# Reading a minibinder's interface with a YolD-like family protein

The target, a YolD-like family protein: MPQQYVDIKRQIETQDYFYMPALSDEQIIEINVKLHHYSCMPSSCTIIYHNDHQLHEIDCVIEKIDEFNQEVQVRTCYNHEKLLLNFKFIVEIL

The starting minibinder: MNIADAGLEAVREFRAAGGGDSELRRIALFWAAMAVAVGAPESQRQRLLSILSEEDQGIVERLAKKYPEEFMHIYRAWAREQAAQ

Predicted complex (target, then binder):
């Protein structure tokens, strides 16, 4: 594999690097309101989640909130996969 | 237990577990906003508001106005849990 090709690929990947957005206290409370709302209603939501330097949209149902560990357990709508999401990487809930 | 008792207890429990001021403020804001949104008795709303600054009380009013249905649903779920115990 040409060295030039490898260097270009690495450069492109670092240019797409996303940092976790800084959230205000009010934004954090709004996320908390929506987490609790969807946890007590059997309806889906979309969570914008930061992972591995990328933002992901997760369509899911909230199953459980762990206030002590600051985690939320969700089940994805697409393939019913169970995921454990950390509060601090949640950017927005739609 | 009423909504003010529950909110103040939540603040006390989180402080006892080592919670910082920022997290405690957010917990107080949440419970106060819910109390306002659901129309809790004035004395109960004032107990929760009394531990918040004037600036925070403005945030409470904004949140309660923005999320009235969400707070009502959360409140009703909490009330059902209280009745089941």
């Amino acid at each position: 594999m040409p060295q030039q090709y490898v260097d270009i690929k690495r450069q492109i990947e670092t240019q797409d690097y996303f940092y976790m957005p800084a959230l205000s206290d009010e934004q954090i409370i709004e996320i908390n309101v929506k987490l609790h709302h969807y946890s007590c209603m059997p309806s889906s939501c979309t969570i914008i989640y930061h992972n591995d330097h990328q933002l992901h949209e997760i369509d899911c149902v909230i199953e459980k909130i762990d206030e002590f560990n600051q985690e939320v357990q969700v089940r994805t709508c697409y393939n019913h996969e169970k995921l454990l999401l950390n509060f601090k990487f949640i950017v927005e809930i739609l | 237990m009423n909504i003010a008792d529950a909110g103040l207890e939540a603040v006390r429990e989180f402080r006892a577990a080592g919670g910082g001021d920022s997290e405690l403020r957010r917990i107080a804001l949440f419970w106060a906003a819910m109390a306002v949104a659901v129309g809790a008795p004035e004395s109960q709303r004032q107990r929760l508001l009394s531990i918040l600054s004037e600036e925070d009380q403005g945030i409470v009013e904004r949140l309660a106005k923005k999320y009235p249905e969400e707070f009502m649903h959360i409140y009703r779920a909490w009330a059902r849990e209280q009745a089941a115990q």

All structures and binding effects here are computed estimates that only experiments could confirm.

## Binder helices 2 and 5

Problem: Is R25S bad news for binding?

Solution: Yes, predicted binding suffers. Binder Arg25, in helix 2, forms a salt bridge with target Asp25, whereas the short, uncharged serine makes no lasting contact. The starting design remains the current lead.

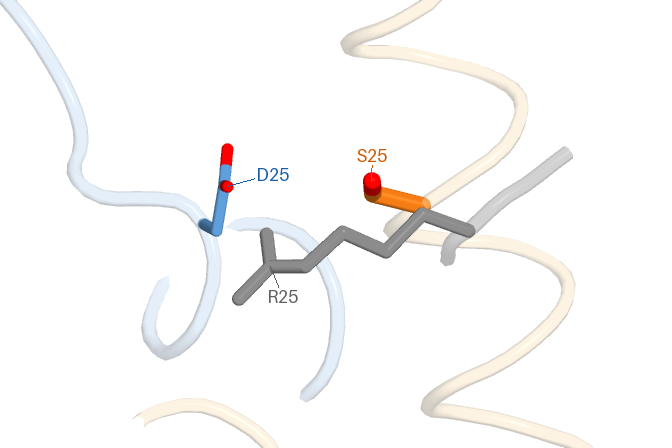
R25S beside target Asp25, with the old side chain gray, the new one orange and target residues blue. Only one of the repeated predictions is pictured each time, with dashes for its possible hydrogen bonds; the text follows the consensus of the predictions, so the two can differ.

Problem: Which direction does binding move with E70F?

Solution: Sharply downward, in the prediction. Binder Glu70, in helix 5, rests against target His37. The phenylalanine candidate cannot be placed reliably on the target, so contacts offer no explanation.

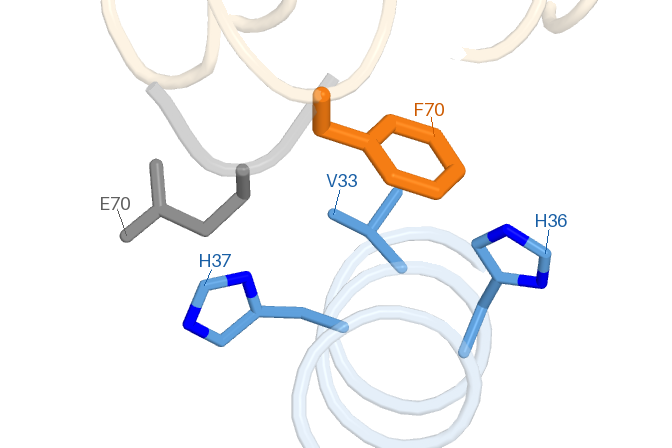
E70F with target Val33, His36 and His37.

Problem: True or false: the I74S candidate would outperform the current lead.

Solution: False, it is expected to underperform. Binder Ile74, in helix 5, nestles against target Val33, His36 and His37. Serine only grazes Val33, and binder Ala77 loses touch with target Cys40. The position seems to need nonpolar bulk.

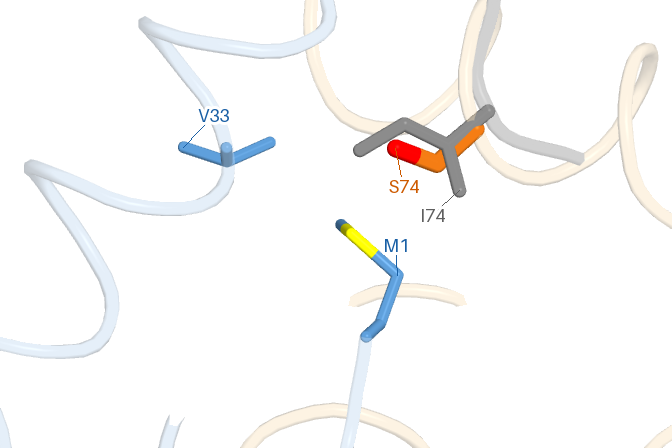
I74S with target Met1 and Val33, the old binder overlaid on the new pose.

Problem: Is I74Y worth pursuing?

Solution: Not for predicted binding, which is about unchanged. Tyrosine keeps only the packing against target His36. Binder Ser22 gains a hydrogen bond to target Asp25, while binder Arg26 and Ala77 lose contact with target Ile29 and Cys40, respectively. The ring may supply enough bulk for these changes to balance.

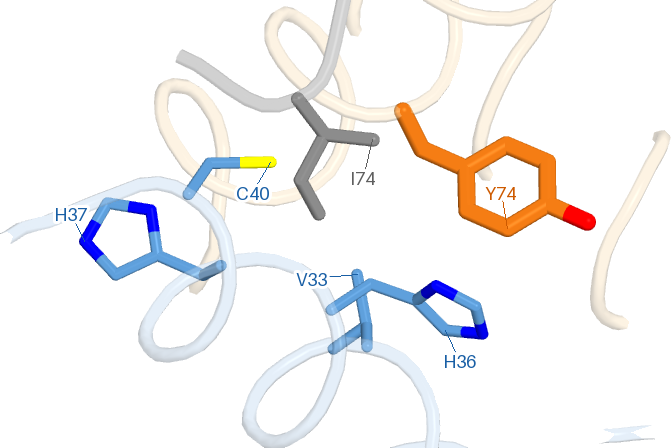
I74Y with target Val33, His36, His37 and Cys40.

Problem: Is A33S favourable or unfavourable for binding?

Solution: Neither; it is modelled as neutral. At binder position 33, in helix 2, neither side chain steadily touches the target. Binder Phe30 picks up contact with target Ile29, without evident benefit.

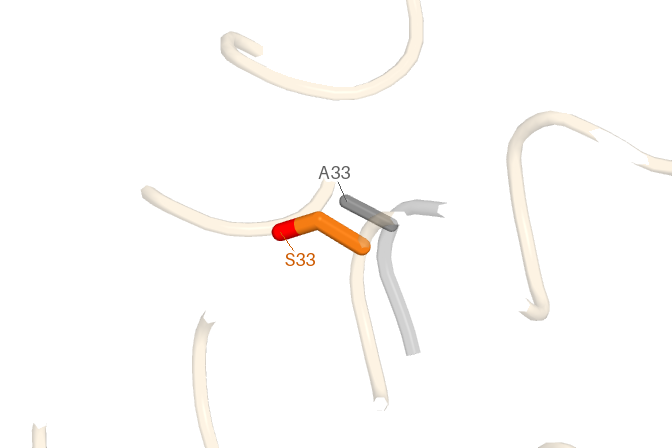
A33S, with no target residue near enough to draw.

Problem: Does F30D spell trouble for binding?

Solution: Yes, predicted binding suffers badly. Binder Phe30, in helix 2, covers target Val33 and His36; aspartate instead hydrogen-bonds to target Asn32. Binder Arg26 trades its salt bridge with target Asp25 for a hydrogen bond to target Gln70. The new polar contacts probably cannot make up for the lost aromatic packing.

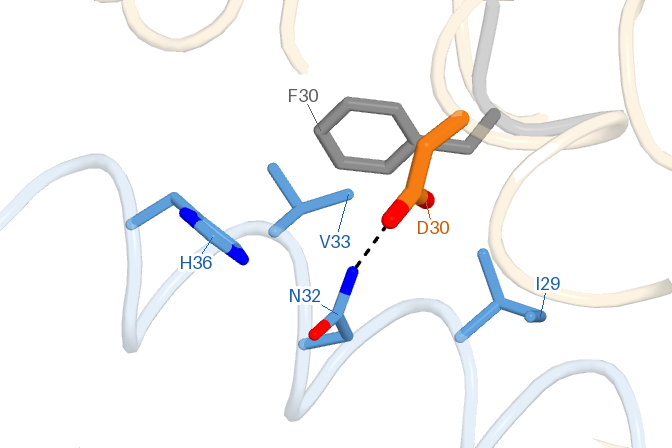
F30D with target Ile29, Asn32, Val33 and His36.

## Binder helix 4 and the adjoining loop

Problem: Which way does R62Y move binding?

Solution: Downward, as computed. Binder Arg62, in helix 4, forms a salt bridge with target Glu26. Tyrosine hydrogen-bonds to target Glu30 instead, and binder Tyr67 loses its own bond to that residue. This acidic patch appears to prefer a positive charge.

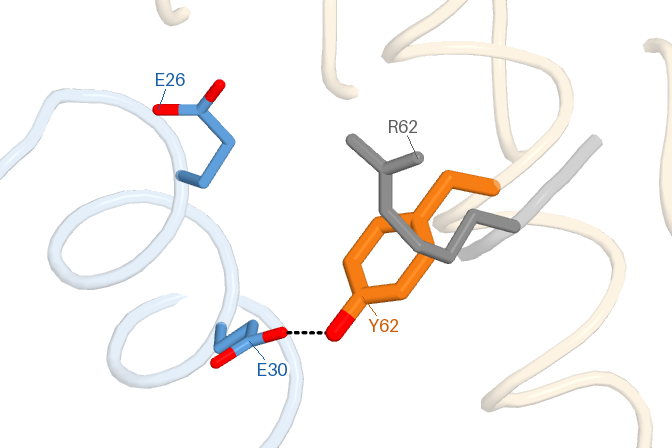
R62Y with target Glu26 and Glu30.

Problem: True or false: L63F would beat the current lead at binding.

Solution: False, it is predicted to fall behind. Binder Leu63, in helix 4, lies against target Glu26 and Ile29. Phenylalanine also reaches target Glu30, but binder Arg26 stops packing against target Asp25. Despite its wider reach, the ring may fit less comfortably.

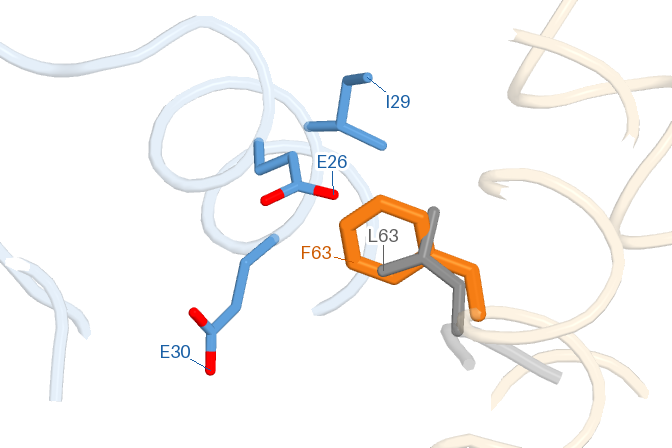
L63F with target Glu26, Ile29 and Glu30.

Problem: Is the Y67W candidate worth pursuing for binding?

Solution: No, it is expected to bind worse. In the binder loop, Tyr67 lies along target Glu30, Val33 and Lys34 and hydrogen-bonds to Glu30. Tryptophan preserves the packing but loses the bond, suggesting that tyrosine's hydroxyl matters.

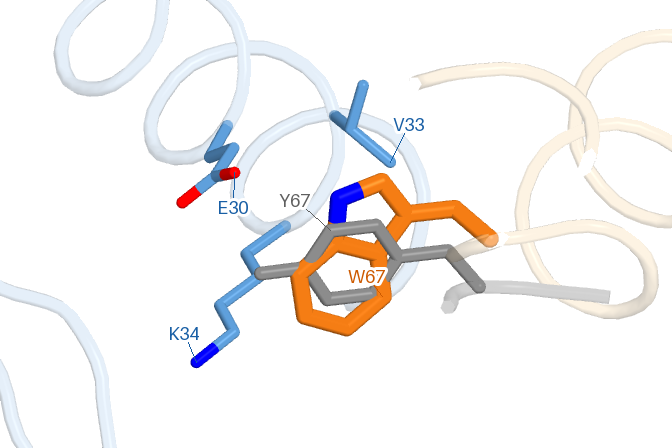
Y67W with target Glu30, Val33 and Lys34.

## Across binder helices 1, 4 and 5

Problem: Would you call A10K favourable or unfavourable?

Solution: Favourable for predicted binding. Binder Ala10, in helix 1, has no stable target contact. The longer, positively charged lysine forms a salt bridge with Glu67 in a target loop, and binder Phe30 gains contact with target Ile29. Either may help in this setting. A10K becomes the current lead.

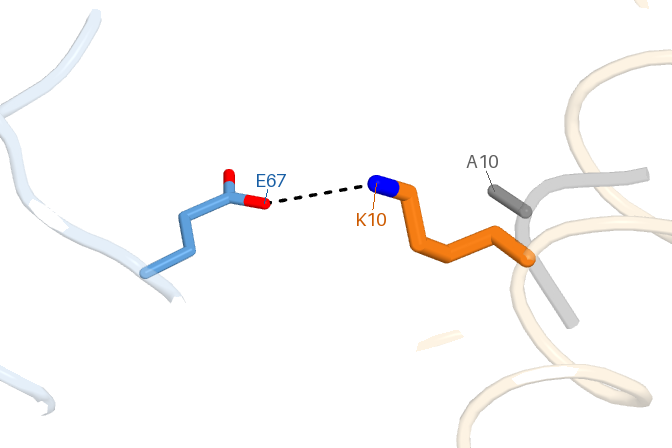
A10K with target Glu67.

Problem: Frankly, is R62H bad news for binding?

Solution: Yes, modelled binding weakens. Binder Arg62's salt bridge with target Glu26 gives way to a hydrogen bond. Histidine is shorter and mostly uncharged, so, as with tyrosine, the missing charge is a likely cause.

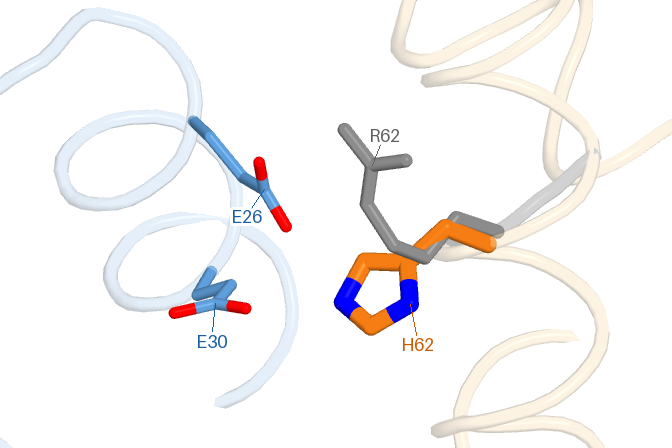
R62H with target Glu26 and Glu30.

Problem: Where does binding go with E70Y?

Solution: Downward, by prediction. In the current lead, binder Glu70 touches target Val33 and His37. Tyrosine adds target Lys34, but binder His73 loses contact with target Met41. Taken with E70F, this suggests that aromatic rings suit the position poorly.

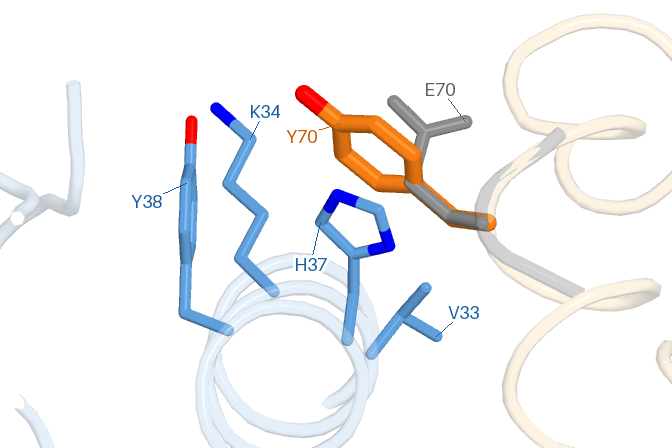
E70Y with target Val33, Lys34, His37 and Tyr38.

Problem: True or false: the I59M candidate would outperform the current lead.

Solution: True, it is predicted to bind better. At binder position 59, in helix 4, both side chains lean on target Glu26, so the contacts do not explain the gain. Flexible, unbranched methionine may settle more easily. The current lead is now A10K/I59M.

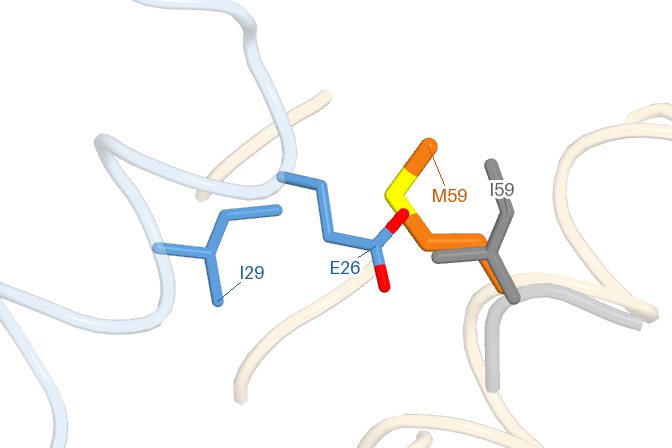
I59M with target Glu26 and Ile29.

## The target's loop, strand and helical face

Problem: Is G19F worth following up for binding?

Solution: Yes, it is expected to bind better. Gly19, in a binder loop, has no side chain and no steady target contact. Phenylalanine presses against target Phe68 and Gln70, plausibly burying more surface beyond the target's helical face. The current lead becomes A10K/G19F/I59M.

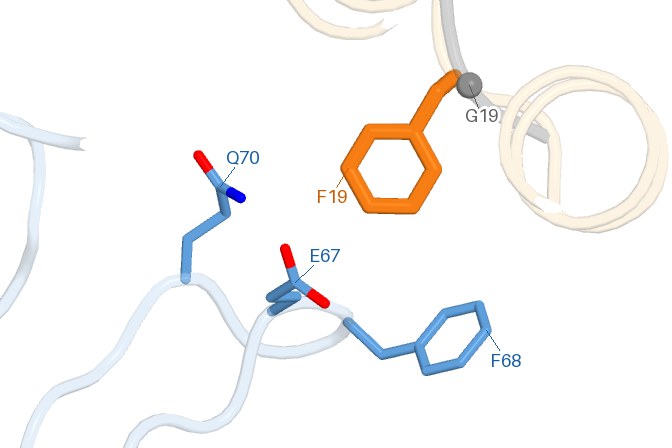
G19F with target Glu67, Phe68 and Gln70.

Problem: Is the replacement K10A favourable or unfavourable?

Solution: Neither; it looks neutral in the prediction. Restoring alanine removes binder Lys10's salt bridge with target Glu67. That bridge seems dispensable here, perhaps because binder Phe19 now holds the same target loop. The current lead keeps Lys10.

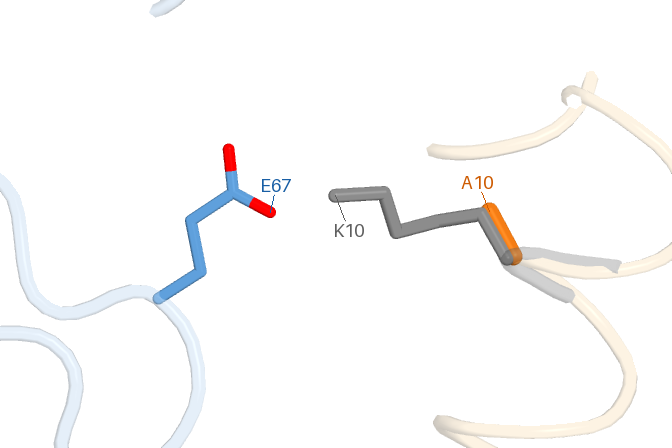
K10A with target Glu67.

Problem: Is F19Y bad news for binding?

Solution: No, the predicted effect is neutral. Like binder Phe19, tyrosine lies against target Gln70, but it exchanges packing against target Phe68 for a hydrogen bond to that residue's backbone. Binder Glu23 also gains a hydrogen bond to target Gln70. The trade appears even, and Phe19 stays.

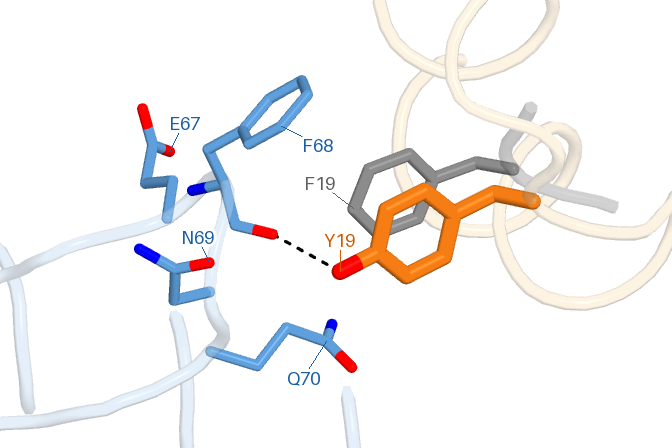
F19Y with target Glu67, Phe68, Asn69 and Gln70.

Problem: Which direction does binding move with E23Y?

Solution: Nowhere; the estimate stays roughly flat. Binder Glu23, in helix 2, merely brushes target Gln70, while tyrosine both rests against it and hydrogen-bonds to it. Why the closer contact brings no gain is unclear, and Glu23 is retained.

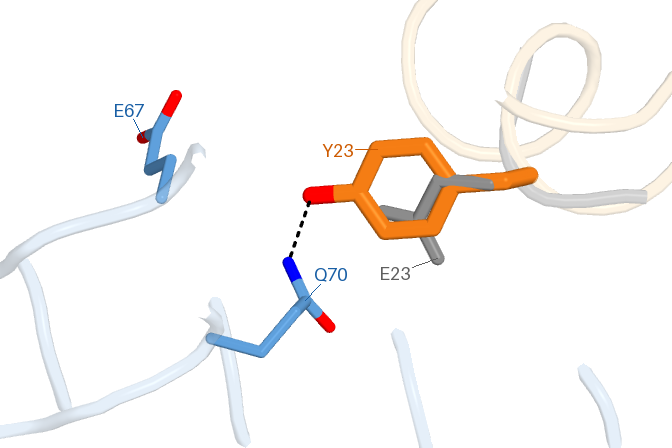
E23Y with target Glu67 and Gln70.

Problem: True or false: F71R would outdo the current lead in binding.

Solution: False, it is predicted to bind far worse. Binder Phe71, in helix 5, sits against target Val33, as does arginine. However, binder Arg26 and Met59 lose packing against target Asp25 and Glu26, respectively, and binder Tyr67 loses its hydrogen bond to target Glu30. A charge in this nonpolar spot probably unsettles the wider interface.

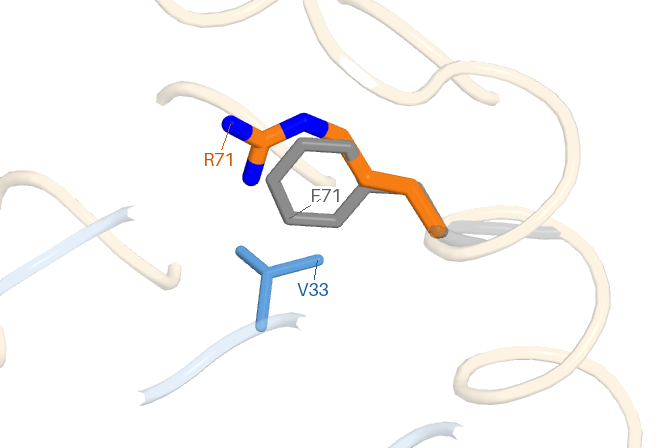
F71R with target Val33.

## The whole interface

The best candidate overall is A10K/G19F/I59M, predicted to bind far better than the start, with a confidently modelled interface.

Its sequence: MNIADAGLEKVREFRAAGFGDSELRRIALFWAAMAVAVGAPESQRQRLLSILSEEDQGMVERLAKKYPEEFMHIYRAWAREQAAQ

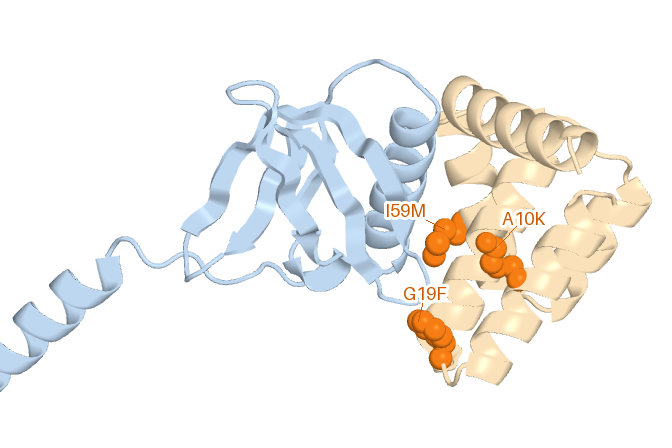
The final complex, target pale blue and binder pale orange, with the side chains of A10K/G19F/I59M as orange spheres.

The predictions favor nonpolar cover over target Ile29, Val33, His36 and His37, supplied by binder Phe30, Leu63, Phe71 and a bulky residue at position 74. Alongside it, they favor positive charges, binder Arg25 and Arg62, opposite target Asp25 and Glu26, and binder Tyr67 hydrogen-bonded to target Glu30. Methionine is preferred to isoleucine at binder position 59. Near target Phe68 and Gln70, either phenylalanine or tyrosine serves at binder position 19, and with Phe19 present, binder Lys10 looks optional.

Within the binder, the predictions argue against charged residues at positions 30 and 71, a small polar residue at 74, aromatic rings at 63 and 70, tryptophan at 67, and giving up the positive charge at 25 or 62.